# Substitutions in an antibody Fv against UPF0102 protein A2Y95_13105

The target was the bacterial UPF0102 protein A2Y95_13105.

Target sequence: MRRRTGATGEALARRALEREGYRVLSCNYRCRYGEVDLVAEERGIIAFVEVKTRRGGAFGLPALAVTRAKRGRMIRVALHYLATNRLTGVTARFDVVSVIASSEGWKVEILRNAFSVEEGG

Starting Fv, numbered sequentially along each chain: VH: EVQLQQSGPELVKPGASVKMSCKASGYNFTDSSMNWVKQSHGKSLEWIGRIIPYANFIFYNQKFKGKATLTVDKSSRTAHMELRSLTSADSALYFCVRPAGMLSNDFAYWGQGTTVTVSS VL: DILLTQSPAILSVSPGERVSFSCRASQSVYNDLHWYQQRTNGSPRLVIKYASQSVSGIPSRFSGSGSGTDFTLSINSVESEDIADYYCQQDEQLRSTFGGGTKLEIK

Structure prediction before any mutation:
């Protein structure tokens, strides 16, 4: 169940993002600083996405929180992606997608700008 | 050859603001971060923040949030730091600094420093 | 923030002696630890990067070792031009910090 929930959660997150007009550029991007679940583009902005899969019906700030250490790793991975792909002069941001499994099915919520570079960096 | 040329010394009154510059040459300006470091008279070094032009990111040391503002002018290849609400504690030598490359963490290139003196 | 503690504050040696500078981090910085030399009235100058890697233009008598939390800069035969302040620096979490410095003097 947990492995299927995680893989299902990322697939549902991708579909929700694409429905909202994101174009997914990379899945499970990894480098020596860590990994990011999805890299996507929305209207010229590169979004680095953390997917959180949960059981239960609760949404909100605690469910979407990204720890200070995790924020730092995501920022470093983002810089690695941008440098490696020679993407200069672009705007980047950090999004969270919450995927909640409940008895009534799946609920997906997209939080744009979940944290800023100043909060994590 | 990488060069970082900083603006000259500043003598300013308490409560005023100062804006100093760091003109970069010898590399593609958007390919590296620009960092700022304060050196106090006791010789301690404090990182103030960095601006990353290729990602449009700005990082501040929390101690300097509200005190320092970092900007860049890509057309003139110049980085700026503004210090506001100056006190005698802001009297120091200020360096601009960049790492060796985009993904490097070492501070390979240093400007000559800008001295700020806040008269009491 | 990651605290870097340098010791001792002052090293006094004779020319030709081997000297070692210590830097300890409050948590692991892996190999993201760099050493700088600052002579009187000069800007800091990178002498060792990533704990142990040499830097172009720096004499071979300079070497570095360590990883994690404990790091050492060594000069195997001190020369008068090596009189300076020495600083360690890390940037592990996108927030750079410096050690307090060690002054090298000639006896």
């Amino acid at each position: 169940m947990r492995r299927r929930t995680g893989a299902t959660g990322e697939a549902l997150a991708r579909r929700a993002l694409e429905r909202e007009g994101y174009r997914v550029l990379s899945c499970n991007y990894r480098c020596r600083y860590g990994e990011v679940d999805l890299v996507a583009e929305e209207r010229g902005i590169i979004a680095f996405v953390e997917v959180k899969t949960r059981r239960g019906g609760a949404f909100g700030l605690p469910a979407l929180a990204v720890t200070r250490a995790k924020r730092g790793r995501m920022i470093r991975v983002a810089l690695h992606y941008l440098a490696t792909n020679r993407l200069t002069g672009v705007t980047a941001r950090f999004d969270v997608v919450s995927v909640i499994a409940s008895s009534e099915g799946w609920k997906v919520e997209i939080l744009r700008n979940a944290f800023s570079v100043e909060e994590g960096g | 050859e990488v060069q970082l040329q900083q603006s000259g010394p500043e003598l300013v009154k308490p409560g005023a603001s100062v804006k100093m510059s760091c003109k970069a040459s010898g590399y593609n300006f958007t390919d590296s971060s620009m960092n700022w470091v304060k050196q106090s008279h006791g010789k301690s070094l404090e990182w103030i923040g960095r601006i990353i032009p290729y990602a449009n990111f700005i990082f501040y040391n929390q101690k300097f949030k509200g005190k320092a503002t970092l900007t860049v002018d890509k057309s003139s290849r110049t980085a700026h730091m503004e210090l506001r609400s100056l006190t005698s504690a802001d009297s120091a030598l200020y360096f601009c600094v960049r790492p060796a490359g985009m993904l490097s963490n070492d501070f390979a290139y240093w400007g000559q420093g800008t001295t700020v003196t806040v008269s009491s | 923030d990651i605290l870097l503690t340098q010791s001792p504050a002052i090293l006094s040696v004779s020319p030709g002696e081997r000297v070692s500078f210590s830097c300890r981090a409050s948590q692991s910085v892996y190999n993201d630890l760099h050493w700088y030399q600052q002579r009187t009235n000069g800007s800091p100058r990178l002498v060792i990067k990533y704990a142990s890697q040499s830097v172009s233009g720096i004499p071979s008598r300079f070497s570095g070792s360590g990883s994690g939390t404990d790091f050492t800069l060594s000069i195997n035969s001190v020369e008068s031009e090596d009189i300076a302040d020495y600083y360690c620096q890390q940037d592990e979490q996108l927030r750079s910090t410096f050690g307090g410095g060690t002054k090298l003097e000639i006896k």

All structures and binding changes here came from computed models of the interface, and none was measured.

## The heavy chain along the target helix

The first variant changed heavy-chain Phe57 to Tyr and Leu103 to Gln. Phe57 had rested among target Ile75, Leu79, Ala92, Phe94 and Val117, and Leu103 against His80 and Ala83. Predicted binding dropped sharply from that of the starting design, which stayed the reference. No reliable pose emerged. Both substitutions brought polar groups to largely nonpolar contacts, a plausible cost, though either could have been responsible.

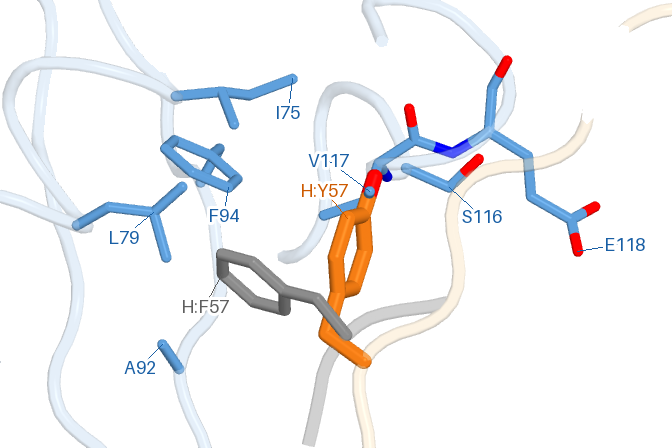
Heavy-chain Phe57 to Tyr, overlaid on the earlier pose near target Ile75, Leu79 and Phe94, with the old side chain gray, the new one orange and target residues blue. Only one of the repeated predictions is pictured each time, with dashes for its possible hydrogen bonds; the text goes by what most predictions agree on, which may be fewer bonds.

Next, heavy-chain Phe57 went to Trp in that same hydrophobic patch, and Met102, which touched target Ala83, went to Arg. Computationally, this binder compared favorably with the reference and replaced it. Trp57 lay against target Ile75, Ala78, Leu79, Phe94 and Val117. Arg102 kept the Ala83 contact and hydrogen-bonded to Thr88 and the Leu87 backbone. The larger ring and the new polar bonds may both have helped.

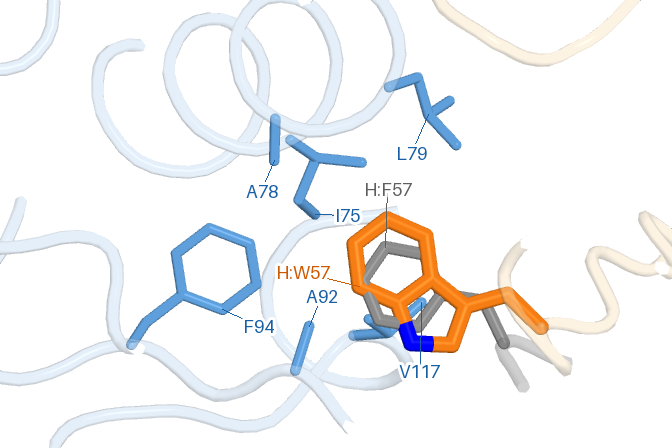
Heavy-chain Phe57 to Trp, with target Ile75, Ala78, Leu79, Phe94 and Val117.

Heavy-chain Phe59 to Tyr was paired with light-chain Tyr50 to Leu. Phe59 had contacted target Ile75, Val117 and Gly121, while Tyr50 only grazed target Arg32. This variant was predicted to be a much weaker binder and gave no dependable pose. A hydroxyl may have suited the nonpolar surroundings of Phe59 poorly, but the light-chain substitution could also have mattered.

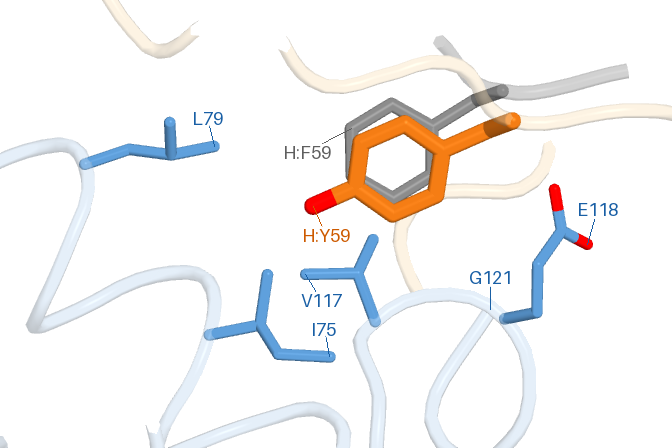
Heavy-chain Phe59 to Tyr, with target Ile75, Val117 and Gly121.

Another variant took heavy-chain Tyr54 to Glu and Leu103 to Val. Tyr54 had lain against target Leu82, Ala83 and Thr88, with a backbone-to-backbone hydrogen bond to Gly89, and Leu103 sat by His80 and Ala83. The complex was expected to form far less readily, and its arrangement was uncertain. An acid beside uncharged residues, or a side chain too short at 103, could have been the cause.

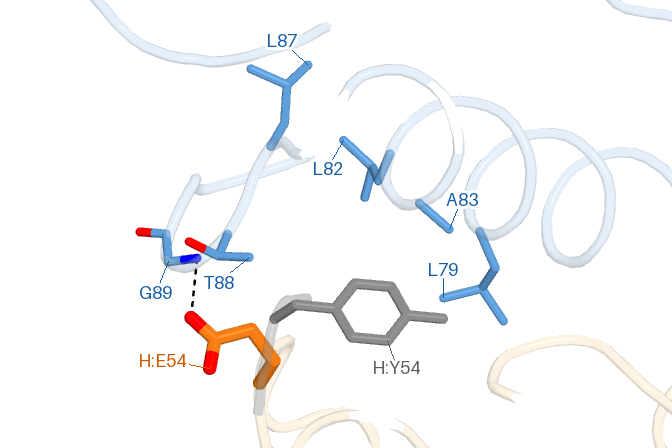
Heavy-chain Tyr54 to Glu, with target Leu82, Ala83, Thr88 and Gly89.

Heavy-chain Arg102 to Trp was tested alone, replacing the residue that touched target Ala83 and bonded to Leu87 and Thr88. It performed worse than the reference in the model. Trp kept only the Ala83 contact, and the pose moved. Heavy-chain Leu103 traded target Ala83 for Leu79, Tyr54 left target Leu82, and Asn105 gained a hydrogen bond to target Arg76. Arginine's flexible, hydrogen-bonding side chain probably suited the end of this helix better than a bulky ring.

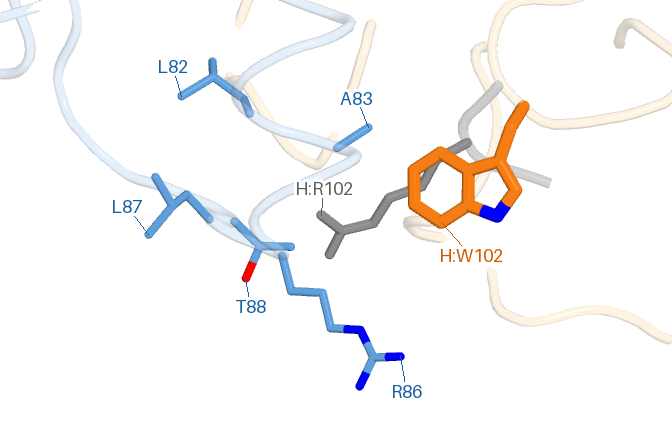
Heavy-chain Arg102 to Trp, with target Ala83, Leu87 and Thr88.

## CDR-H2 and CDR-L3 around target Leu79 and Leu82

Heavy-chain Ile52 to Thr came with light-chain Leu94 to Phe. Ile52 had touched target Leu79, and Leu94 had touched Ile75 and Arg76. The prediction placed the pair about level with the reference, which was kept. Thr52 nearly lost Leu79, while Phe94 reached it and retained the old contacts. In a shifted pose, heavy-chain Asn56 and Ile58 made backbone hydrogen bonds to target Gly120 and Glu118, but Arg102 lost its bonds to target Leu87 and Thr88. Gains and losses apparently cancelled.

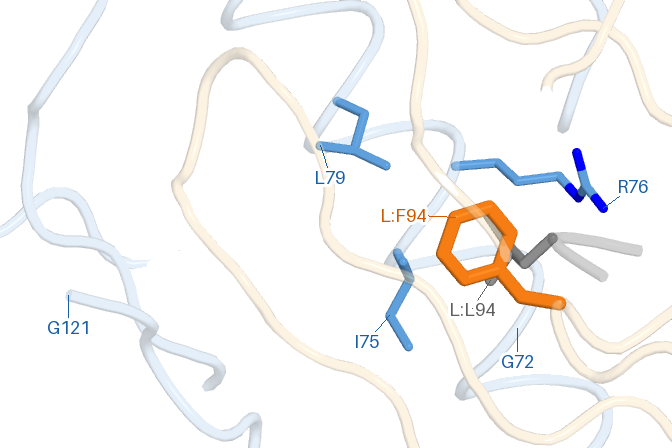
Light-chain Leu94 to Phe, with target Ile75, Arg76 and Leu79.

Heavy-chain Tyr54 to Asp, on its own, removed the ring beside target Leu82, Ala83 and Thr88. Modelled binding fell steeply, and the complex could not be placed with confidence. As with Glu, a carboxylate probably paid a price for shedding water among nonpolar side chains and backbone carbonyls, although the missing ring could also have counted.

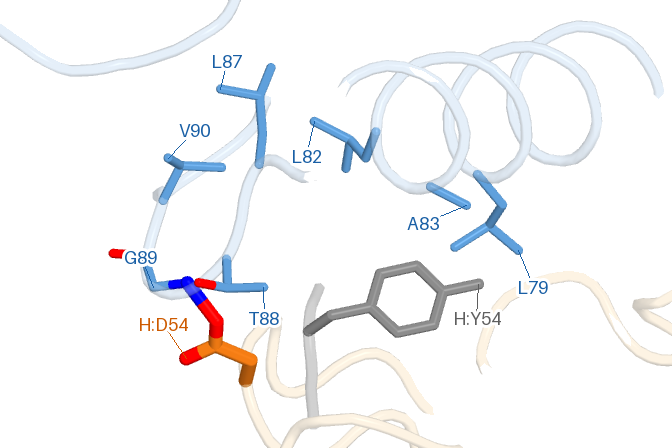
Heavy-chain Tyr54 to Asp, with target Leu82, Ala83, Thr88 and Gly89.

The next variant combined heavy-chain Ala55 to Leu with light-chain Gln93 to Met. Ala55 had only skimmed target Leu79, Leu82 and Val90, and Gln93 had scarcely reached Arg76. In the calculation it bound more favorably and became the reference. Leu55 settled against target Leu82, and Met93 against Tyr33 and Leu79. Heavy-chain Ile52, Tyr54 and Phe59 gave up target Leu79, Leu82 and Gly121, respectively. Filling loosely occupied space with nonpolar side chains likely outweighed those losses, though neither substitution was tested alone.

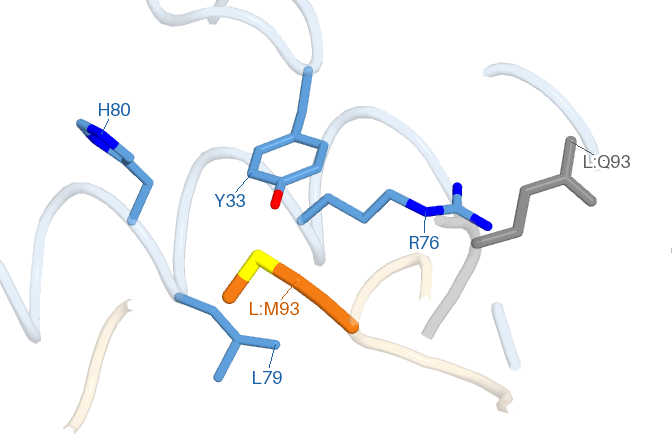
Light-chain Gln93 to Met, with the old binder overlaid on the new pose near target Tyr33, Arg76 and Leu79.

## The target loops at Arg32 and Thr88

Light-chain Glu92 to Arg reversed the charge of a residue that had a salt bridge and a backbone hydrogen bond to target Arg76. The variant was a stronger predicted binder and was carried forward as the reference. Arg92 lay against target Tyr33 and hydrogen-bonded to the backbone of target Arg32, while light-chain Asn31 also gained a bond to Arg32. Engaging this loop seemingly repaid both the lost salt bridge and the closeness of the two positive charges.

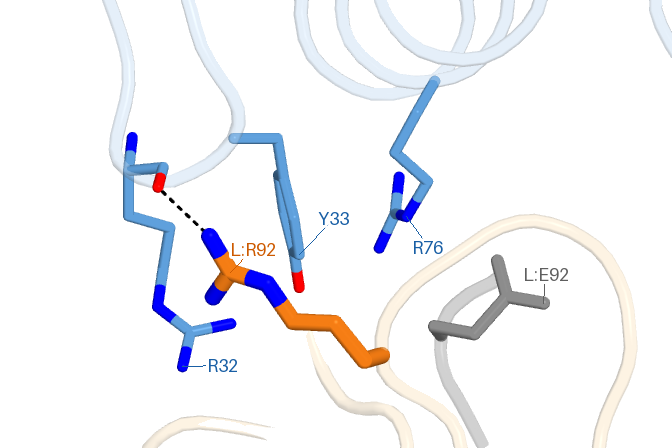
Light-chain Glu92 to Arg, with target Arg32, Tyr33 and Arg76.

Heavy-chain Tyr54, by then resting only on target Thr88, was changed to Phe, along with light-chain Asp32 to Asn. Asp32 had formed a salt bridge with target Arg32. The model had this complex forming much less readily. Phe54 touched target Ala83 and Thr88 and made the Gly89 backbone bond, but Asn32 only brushed target Arg32 and Tyr33. Heavy-chain Asn105 also lost a hydrogen bond to Tyr33. Despite some new contacts elsewhere, the missing salt bridge looked the likelier cause.

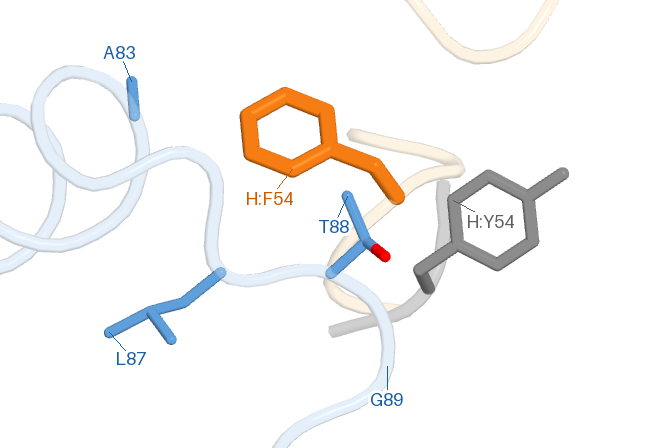
Heavy-chain Tyr54 to Phe, with target Ala83, Thr88 and Gly89.

Light-chain Asp32 to Asn was then paired with light-chain Arg92 to Lys, altering both the salt bridge to target Arg32 and the residue lying against Tyr33. Computed performance was far worse than the reference. Asn32 made only slight contact with target Tyr33, and Lys92 left the loop, making a backbone hydrogen bond with target Arg76. Light-chain Asn31 and heavy-chain Asn105 lost their bonds to the loop too, suggesting that these contacts supported one another.

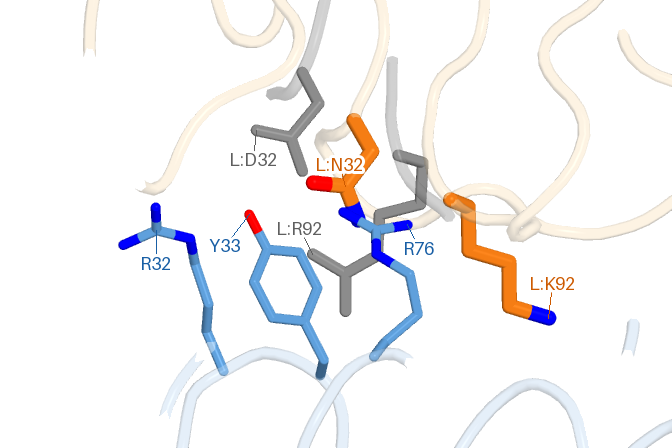
Light-chain Arg92 to Lys and Asp32 to Asn, with target Arg32, Tyr33 and Arg76.

Heavy-chain Tyr54 to Gln was tried alone at the contact with target Thr88. The model put it roughly level with the reference, which stayed unchanged. Gln54 kept Thr88 and hydrogen-bonded to the backbones of target Leu87 and Val90. A ring was therefore dispensable here, and charge was the likelier problem with Asp and Glu. Those were tested before heavy-chain Leu55 took over the Leu82 contact, however, so the comparison was imperfect.

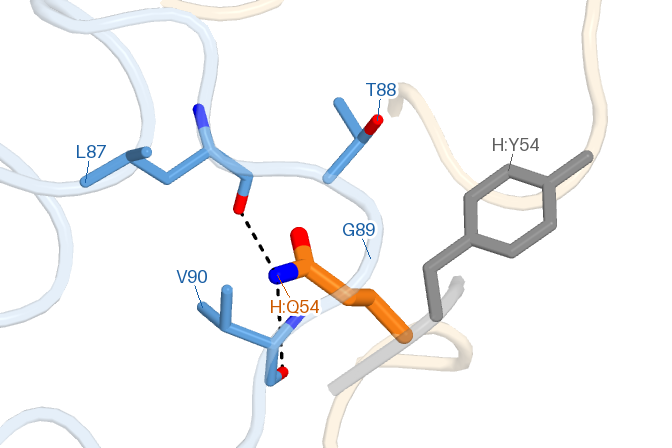
Heavy-chain Tyr54 to Gln, with target Leu87, Thr88 and Val90.

Heavy-chain Thr30 to Ser accompanied light-chain Asp32 to Gln. Thr30 had been at the fringe of target Thr88, and Asp32 was paired with target Arg32. Predicted binding dropped heavily. Ser30 had no consistent contact, and Gln32 lay against target Tyr33 with no salt bridge. New hydrogen bonds from heavy-chain Leu103 and light-chain Tyr50 to this loop came with the loss of those from heavy-chain Asn105 and light-chain Asn31. The repeated declines pointed to the charge of Asp32, although it was never removed alone.

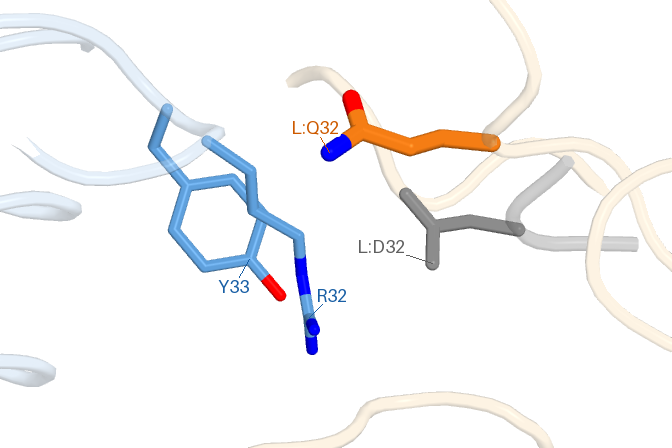
Light-chain Asp32 to Gln, with target Arg32 and Tyr33.

## The two ends of the target helix and nearby loops

Heavy-chain Leu55 to Arg and Leu103 to Met replaced the side chains touching target Leu82 and Ala83, respectively. Computationally, this binder compared very unfavorably with the reference, and no trustworthy pose was found. Met was the more conservative change, so placing a charge against Leu82 seemed the more probable cause.

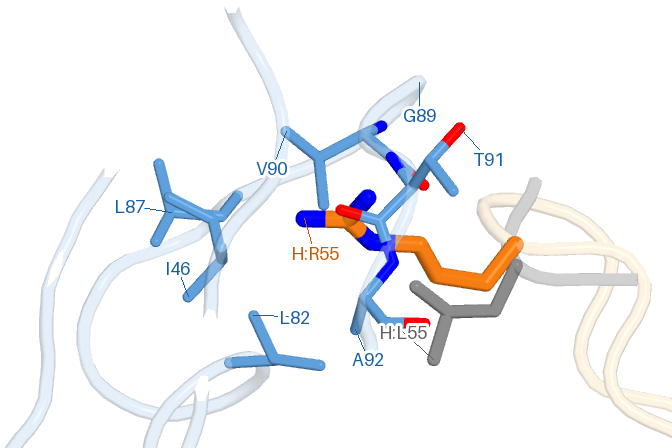
Heavy-chain Leu55 to Arg, overlaid on the earlier pose near target Leu82, Leu87 and Val90.

Heavy-chain Arg102 to Tyr was combined with light-chain Arg92 to Trp. Arg102 by then touched target Ala83 and Arg86 and bonded to the Ala83 backbone, while Arg92 engaged target Arg32 and Tyr33. The result was a weaker binder by prediction. Tyr102 still touched Ala83, and Trp92 touched Arg32 and Tyr33, but neither kept the hydrogen bond to the target backbone. Light-chain Asp32 also lost its salt bridge. Aromatic contact apparently could not replace these polar interactions.

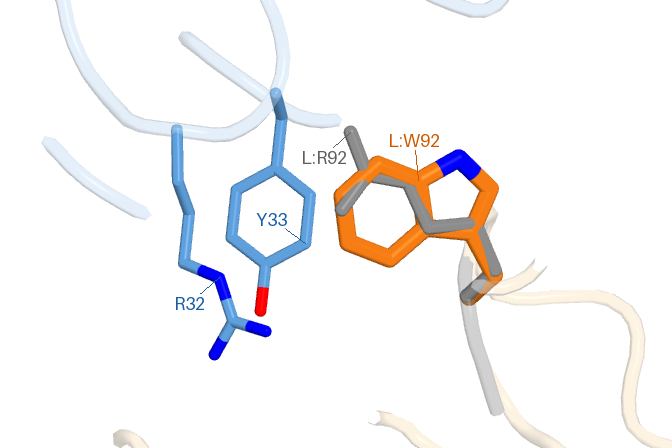
Light-chain Arg92 to Trp, with target Arg32 and Tyr33.

Light-chain Leu94 and Arg95 both went to Val. Leu94 had contacted target Gly72, Ile75 and Arg76, and Arg95 had bonded to the backbone of target Gly121. Complex formation was predicted to be much less favorable. Val94 no longer reached Gly72, Val95 hardly met Gly121, and light-chain Met93 lost a contact with target Arg76. The short, branched side chains probably lacked reach, and valine had no side-chain donor to replace arginine's.

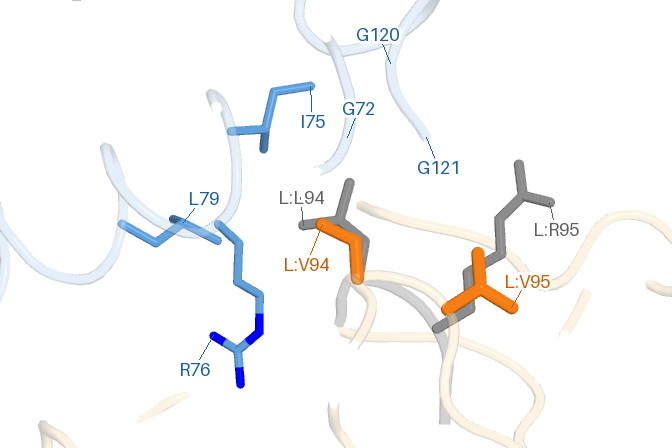
Light-chain Leu94 to Val and Arg95 to Val, with target Gly72, Ile75, Arg76 and Gly121.

Heavy-chain Leu103 to Arg was paired with light-chain Arg92 to Asn, changing the residues at target Ala83 and at the Arg32–Tyr33 loop. The variant did worse than the reference in the prediction. Arg103 kept the Ala83 contact, but Asn92 left the loop and only grazed target Arg76. Heavy-chain Phe59 also lost a contact with target Leu79. Asn was probably too short to stand in for arginine, though the new charge at 103 may have contributed.

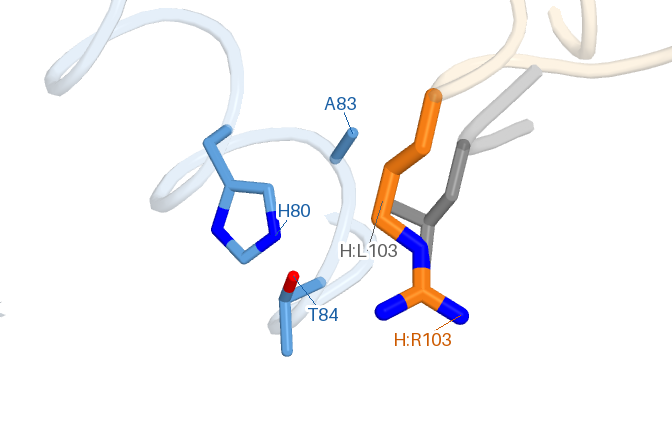
Heavy-chain Leu103 to Arg, with target His80, Ala83 and Thr84.

## The interface as a whole

The best design carried heavy-chain Ala55 to Leu, Phe57 to Trp and Met102 to Arg, plus light-chain Glu92 to Arg and Gln93 to Met. It was predicted to bind far better than the start, with a confidently modelled interface.

Final sequence: VH: EVQLQQSGPELVKPGASVKMSCKASGYNFTDSSMNWVKQSHGKSLEWIGRIIPYLNWIFYNQKFKGKATLTVDKSSRTAHMELRSLTSADSALYFCVRPAGRLSNDFAYWGQGTTVTVSS VL: DILLTQSPAILSVSPGERVSFSCRASQSVYNDLHWYQQRTNGSPRLVIKYASQSVSGIPSRFSGSGSGTDFTLSINSVESEDIADYYCQQDRMLRSTFGGGTKLEIK

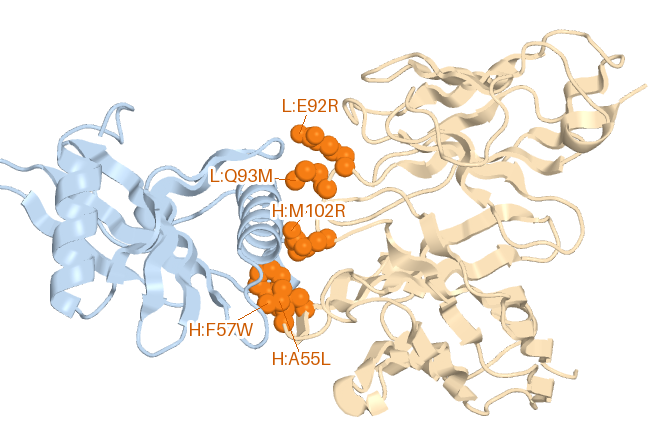
The final complex, with the target pale blue, the binder pale orange and side chains that differ from the start as orange spheres.

The predictions favored nonpolar side chains along the target helix and its neighboring strand. Heavy-chain Trp57 and Phe59 together covered target Ile75, Leu79, Ala92, Phe94 and Val117, while Leu55 and Leu103 met target Leu82 and Ala83. Light-chain Met93 and Leu94 covered the stretch from target Gly72 to Arg76, with Met93 finally lying against Arg73 and Arg76.

Around that core, they favored arginines able to donate hydrogen bonds to the target backbone: heavy-chain 102 to Ala83, light-chain 92 to Arg32 and light-chain 95 to Gly121. Nearby positive charge on the target was tolerated at 102 and 92. They also favored an acid at light-chain 32 to pair with target Arg32, supported by hydrogen bonds from light-chain Asn31 to Arg32 and heavy-chain Asn105 to Tyr33. Heavy-chain 54 accepted either Tyr or Gln.

The clearest changes to avoid, each tested alone, were Asp at heavy-chain 54 and Trp at heavy-chain 102. Paired substitutions argued less directly against neutralizing light-chain Asp32, replacing light-chain Arg92, shortening light-chain 94 and 95, or adding polar or charged groups at heavy-chain 55, 57 and 59.